A tryptophan sits on one helix of our target, its broad aromatic ring offered to any partner, with a cluster of arginines close by. The protein is a helix-turn-helix transcriptional regulator from Mycobacteriales, and we are fitting a 93-residue minibinder to it. Nothing here is measured at the bench: the structures and every effect on binding are computed.

The target sequence: MAVTLANPDALLLSHEVAEIRRMTDNALRQERWRGTGPRFIRDGRRRVLYRAGDVSAWLESRTVTPGSATPQRG

The starting binder: SAKADREINRLINKTDRELKRIAKKYGKSKKGKKKVRRVIRNFIRELIKLGKRISPMGFRIGIDLAYDAYDRYLGEPDPELDAQVEAAIKAYQ

Computed backbone of the complex, before any changes:
């Protein structure tokens, strides 16, 4: 029962995203409040959903490239 | 206050763990869901008890826990729990 980010249009629950990111549910809730995590959809005042593509994009933005010996391509 | 925020954070983590424990033991059985609803209800009562002593951040995170639990453990909205959450929101304002 593994949840993945493979389908960018998939909608994920908060606890599924926390599991993928190997963090506690509470830490992810704190990220939402602080505005430091992936974009999310709030369905009214209640449900939080994450689009898998937005989670992937956020992870990409946080991916550190080690000191580069190869220039970036244009 | 810092003390109340530490307390609600501890309660949030404890509640997350307890809900997982119930789900592992009982699954989505009628008994399991009854226990889940009781745990959520008790948590909301603590949230109201702490009231304005907790920061808006702590309060919102607590509300998010309740709704995350609906989706994960109950599978559908529960009108009684919804009313309790709304009551907590009104009391906090």
């Amino acid at each position: 029962m593994a949840v993945t980010l493979a389908n960018p249009d998939a909608l994920l629950l908060s606890h599924e995203v926390a599991e993928i990111r190997r963090m506690t549910d509470n830490a992810l809730r704190q990220e939402r409040w602080r505005g430091t995590g992936p974009r999310f959809i709030r369905d009214g005042r209640r449900r939080v959903l994450y689009r898998a593509g937005d989670v992937s994009a956020w992870l990409e933005s946080r991916t550190v490239t080690p000191g580069s010996a190869t220039p970036q391509r244009g | 206050s810092a003390k109340a925020d530490r307390e609600i954070n501890r309660l949030i983590n404890k509640t997350d763990r307890e809900l997982k424990r119930i789900a592992k033991k009982y699954g989505k059985s009628k008994k399991g869901k009854k226990k889940v609803r009781r745990v959520i209800r008790n948590f909301i009562r603590e949230l109201i008890k702490l009231g304005k002593r907790i920061s808006p951040m702590g309060f919102r995170i607590g509300i998010d826990l309740a709704y995350d639990a609906y989706d994960r453990y109950l599978g559908e909205p529960d009108p009684e729990l919804d009313a309790q959450v709304e009551a907590a929101i009104k009391a906090y304002q």

That tryptophan is the target's Trp33. In the starting model, the binder's third helix lies across it and across the target's Arg29, Arg32 and Arg42. The first helix meets the target's Asn26 and Arg29, and the fourth reaches its loop residues Arg45 and Arg46. Each step makes a substitution in the binder and compares it with the parent sequence, the best design up to that point.

We begin with D68E, in the third helix, where Asp68 forms salt bridges with the target's Arg29 and Arg32. In the model, D68E seems to enhance affinity, and it joins the parent sequence. Glu68 keeps those bridges, rests against Arg29 and reaches the target's Ser14 with a hydrogen bond. The extra methylene probably places the charge more comfortably, although the whole binder also repositions.

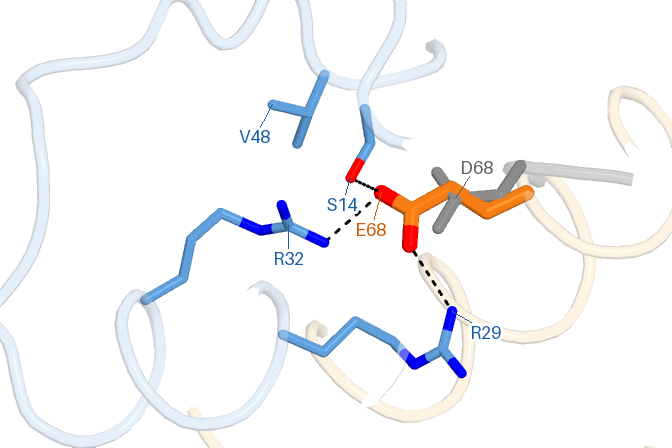
D68E with target Ser14, Arg29 and Arg32; in the close-ups, the old side chain is gray, the new one orange and the target's residues blue. Each close-up shows one of several predicted models, with close polar atoms joined by dashes; only those that persist from model to model count as bonds in the text.

Next is I61P, in the same helix, where Ile61 lies against the target's Arg29, Arg32 and Trp33. The predicted verdict is a neutral change, so Ile61 stays. Proline still touches Arg29 and Trp33, and as the binder resettles, its Lys20 pairs with the target's Asp25. Proline usually strains a helix, so any cost may be offset by that rearrangement.

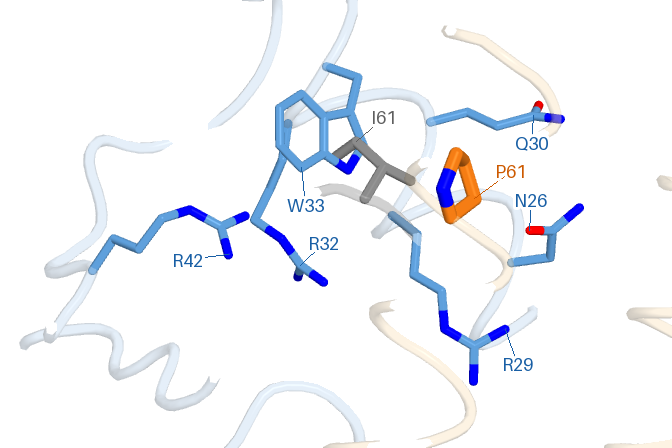
I61P with target Arg29, Arg32, Trp33 and their neighbours.

E86M takes us to the fourth helix, where Glu86 has a salt bridge to the target's Arg45. Against the target, E86M makes for an essentially unchanged binder in the prediction, and we keep the parent sequence. Methionine only grazes Arg45 and Arg46, which suggests that this bridge contributes little.

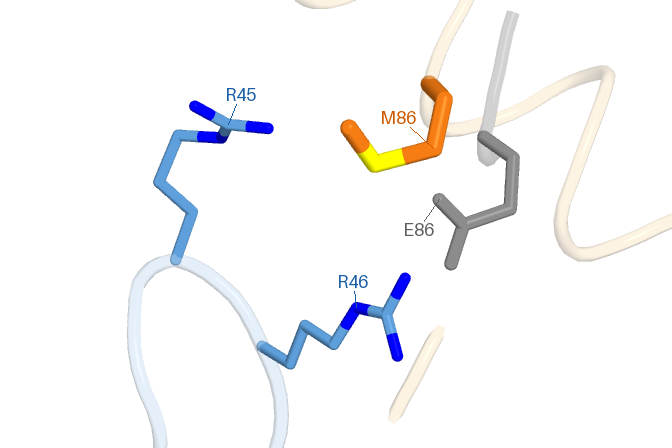
E86M with target Arg45 and Arg46.

With E68I we return to Glu68, which engages the target's Ser14, Arg29 and Arg32. According to the prediction, the variant binds far worse than the parent sequence. The model cannot place it on the target with confidence, so we have no new contacts to read. Presumably those arginines need an acidic partner, which isoleucine cannot be.

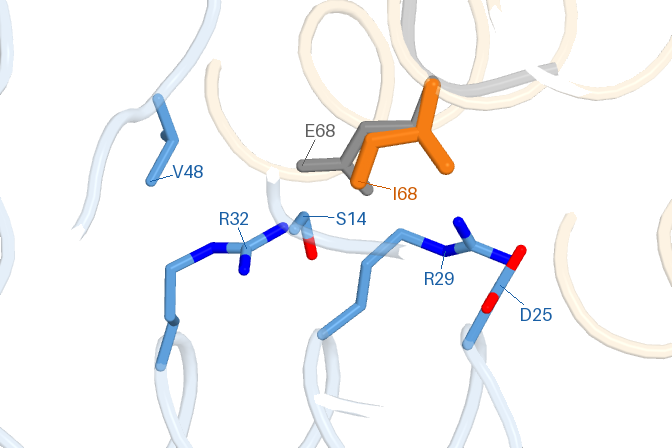
E68I, laid onto the earlier design's pose, with target Ser14, Arg29 and Arg32.

Now consider Y70I, in the third helix, where Tyr70 just brushes the target's Arg47. Set against the parent sequence, the variant shows superior predicted binding, and we carry it forward. Ile70 itself only skims Arg46. The binder shifts, however, and its Asn9 and Ile12 return to the target's Asn26, contacts that had lapsed with D68E. The benefit may therefore be indirect; the local contacts do not explain it.

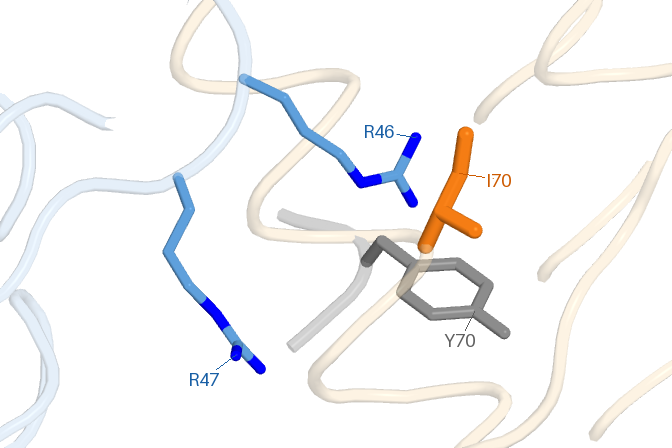
Y70I with target Arg46 and Arg47.

M57K alters Met57, which sits in the third helix against the target's Gln30 and Trp33. Our calculations indicate that it disfavors complex formation. Lysine still lies along Trp33 but loses Gln30, and the binder's Asn9 and Ile12 let go of Asn26. A flexible, uncharged side chain probably suits this aromatic patch better than one ending in a positive charge.

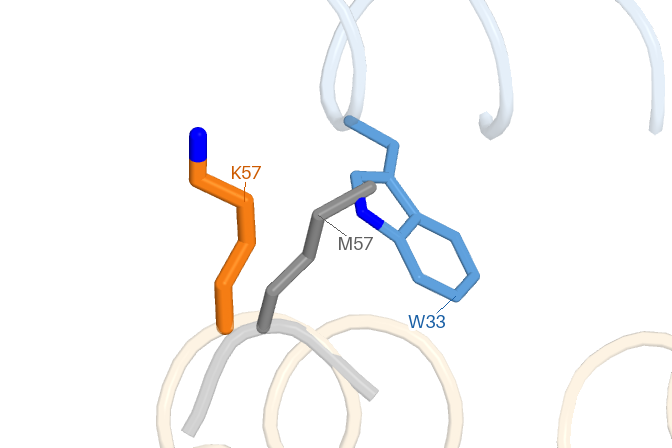
M57K with target Trp33, the old binder laid onto the new pose.

I70V shortens Ile70, whose contact with the target's Arg46 is marginal. It seems to diminish modelled affinity. Valine makes no lasting contact with the target, and the binder's Asp71 trades its salt bridge from Arg46 to Arg47. Perhaps position 70 influences how its neighbours meet this loop.

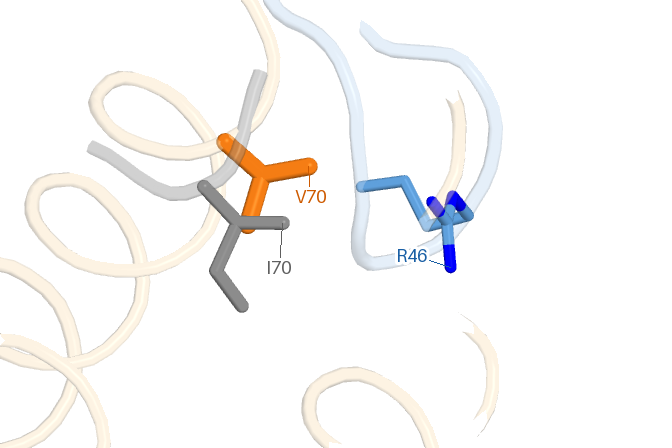
I70V with target Arg46.

In the first helix we try D16E. Asp16 bridges to the target's Arg29 while sitting near the like charge of its Asp25. The computed result is a large setback. Yet Glu16 has the same bridge and the same awkward neighbour, so the contacts do not account for the loss. The longer side chain may simply fit this spot poorly.

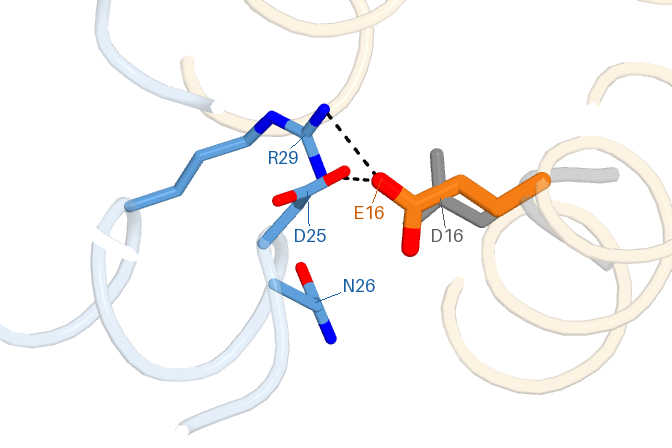
D16E with target Asp25, Asn26 and Arg29.

R60N brings us back to the third helix. Arg60 leans on the target's Trp33 and hydrogen-bonds to the backbone of Arg45, with its charge close to that of Arg42. Against the target, R60N makes for a better predicted binder and enters the parent sequence, alongside D68E/Y70I. Asparagine stays against Trp33 and hydrogen-bonds to Arg45, while the binder's Ile61 and Asp64 gain contact with Trp33. Relief of charge repulsion is a likely reason, and the gain comes even though Glu86 loses its bridge.

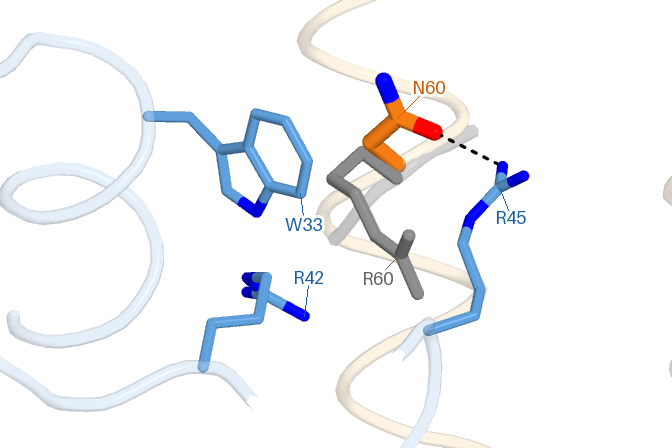
R60N with target Trp33, Arg42 and Arg45.

Farther along that helix is R72L. Arg72 rests against the target's His15 and forms a salt bridge with its Asp25. The variant is predicted to bind worse than the parent sequence. Leucine keeps His15 but cannot pair with Asp25, and the binder moves, loosening its first helix's hold on Asn26. The missing charge is the likely cause.

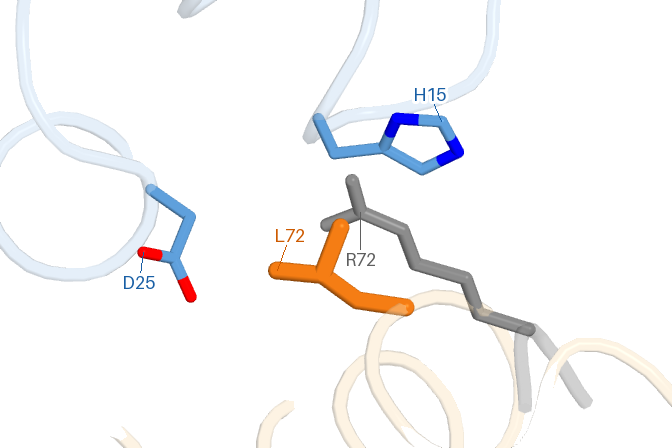
R72L with target His15 and Asp25.

D16N revisits Asp16, with its bridge to the target's Arg29 and its proximity to Asp25. Compared with the parent sequence, predicted binding is far inferior. No reliable binding arrangement emerges. Asparagine is nearly the same size but uncharged, so the attraction to Arg29 probably outweighs the repulsion from Asp25. Taken with D16E, this suggests that both charge and length matter.

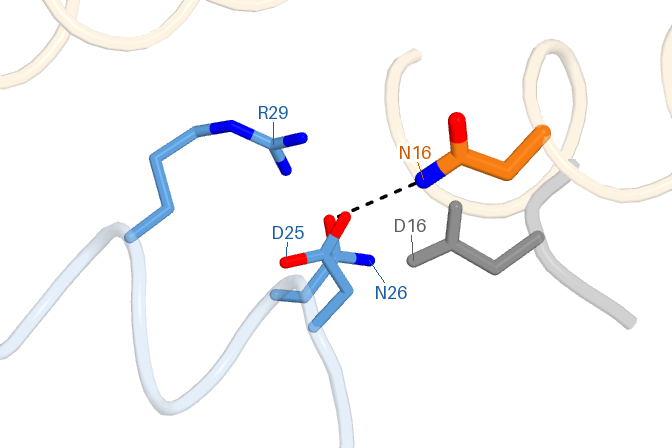
D16N with target Asp25, Asn26 and Arg29.

One turn away comes I12T, where Ile12 nestles against the target's Asn26. Our calculations indicate that it is about neutral toward complex formation, and we leave Ile12 in place. Threonine hydrogen-bonds to Asn26, apparently a fair exchange for the nonpolar contact.

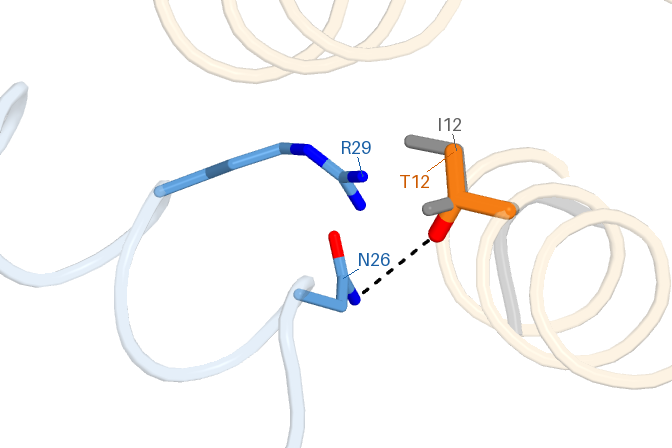
I12T with target Asn26 and Arg29.

For M57S, note that Met57 now lies against the target's Trp33 and Arg34. The substitution seems to lower predicted affinity. Serine offers Trp33 a hydrogen bond, but the Arg34 contact goes and the binder slides, its Asn9 and Ile12 leaving Asn26. As with lysine, a polar replacement appears a poor stand-in for methionine's greasy surface.

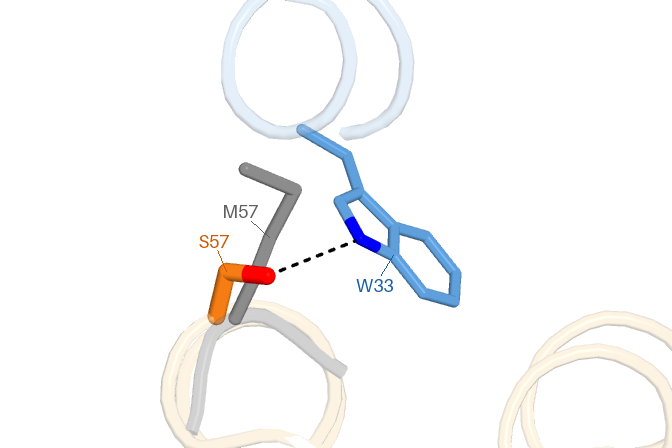
M57S with target Trp33, the old binder laid onto the new pose.

D64G sits in the middle of the third helix. Asp64 bridges to the target's Arg32 and Arg42, touches Arg29, and both contacts and hydrogen-bonds to Trp33. In summary, the model predicts a major setback. Glycine holds on to nothing, and the neighbours suffer too: the binder's Glu68 loses Arg32, and Asn60 loses Arg45. Asp64 probably organizes this network, though glycine may also weaken the helix.

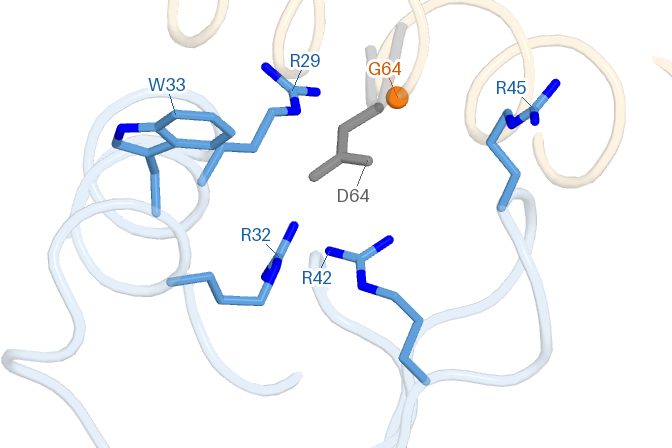
D64G with target Arg29, Arg32, Trp33, Arg42 and Arg45.

R72Y puts an aromatic ring in place of Arg72, the partner of the target's His15 and Asp25. It makes for a worse binder in the calculation. Like leucine, tyrosine keeps His15 and forfeits the salt bridge, and contacts with Asn26 slip again. Touching the histidine is apparently not enough without a positive charge for Asp25.

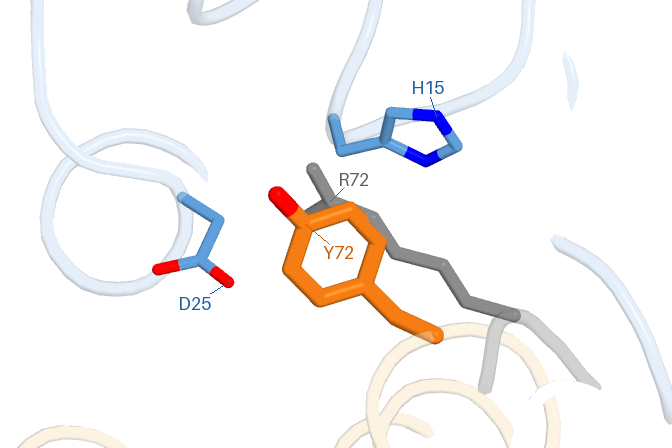
R72Y with target His15 and Asp25.

In the fourth helix we have I89D, where Ile89 lies against the target's Arg45. According to the prediction, this variant binds much worse than the parent sequence. Aspartate does form a salt bridge with Arg45, but the binder's Asn9 and Ile12 part from Asn26. Isoleucine may be valuable for covering the arginine's hydrocarbon stem or for steadying the binder's fold. Either way, an acid beside an arginine is no automatic gain.

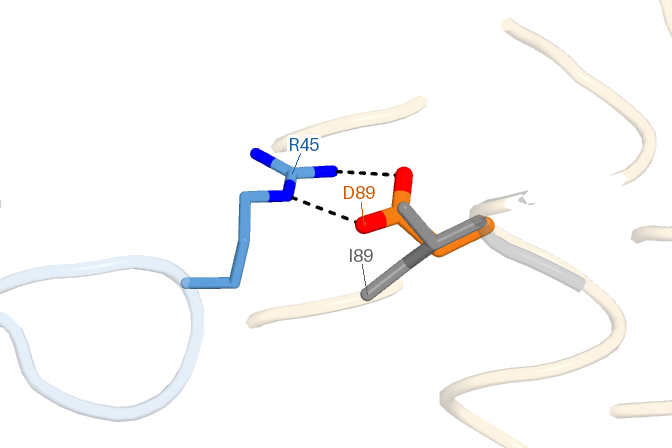
I89D with target Arg45, the old binder laid onto the new pose.

I70H again replaces Ile70, at the fringe of the target's Arg46. Set against the parent sequence, its computed binding is inferior. Histidine touches Arg46 just as lightly, so the contacts leave us without an explanation. Isoleucine comes out ahead of tyrosine, valine and histidine, possibly through its fit within the binder.

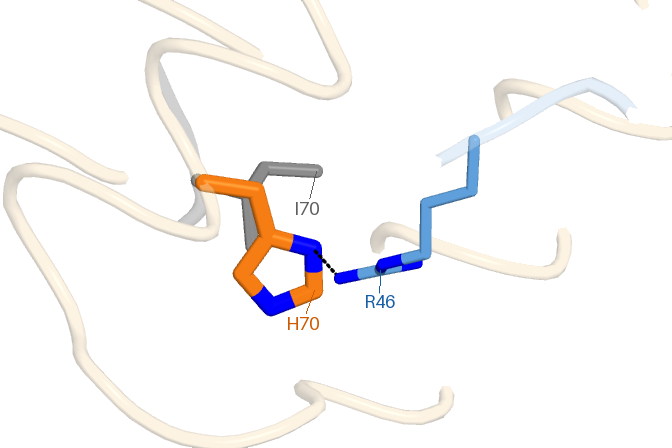
I70H with target Arg46.

N60F replaces Asn60, which touches the target's Trp33 and hydrogen-bonds to Arg45. Our calculations indicate a roughly neutral effect on complex formation, so the parent sequence stands. Phenylalanine lies against both Trp33 and Arg45, while the binder's Asp64 loses its hold on Trp33. That such different uncharged residues do equally well supports the idea that arginine's charge is the liability here.

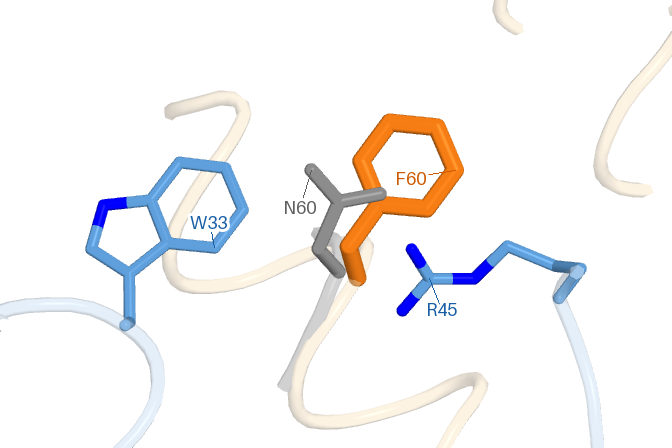
N60F with target Trp33 and Arg45.

The best design overall carries R60N/D68E/Y70I. It is predicted to bind far better than the starting binder, and its interface is modelled with confidence.

Its sequence: SAKADREINRLINKTDRELKRIAKKYGKSKKGKKKVRRVIRNFIRELIKLGKRISPMGFNIGIDLAYEAIDRYLGEPDPELDAQVEAAIKAYQ

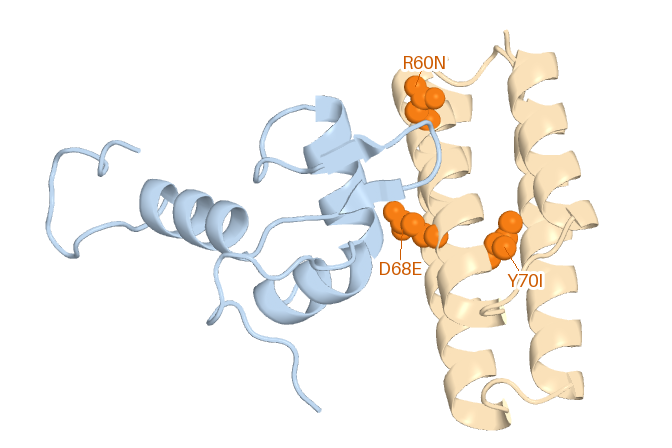
The whole final complex, with the target pale blue, the binder pale orange and the side chains that differ from the start as orange spheres.

So what does this target want from a binder? The predictions favor, above all, well-placed acids facing its arginines: Asp64 for the target's Arg32 and Arg42, Glu68 for Arg29 and Arg32, and Asp16 for Arg29. Length matters in both directions, with glutamate preferred at 68 and aspartate at 16. They also favor a positive charge, the binder's Arg72, opposite the target's Asp25.

Around the target's Trp33, they favor methionine at binder position 57 and an uncharged residue, asparagine or phenylalanine, at 60. Near the target's arginine-rich loop, they favor isoleucine at 89 and, for less obvious reasons, at 70. Binder positions 12, 61 and 86 tolerate the one alternative tried at each.

What the predictions counsel against is removing the charge at 16, 64, 68 or 72, putting arginine at 60 beside the target's Arg42, and trading the nonpolar side chains at 57 and 89 for polar ones, even when the trade offers a new hydrogen bond or salt bridge.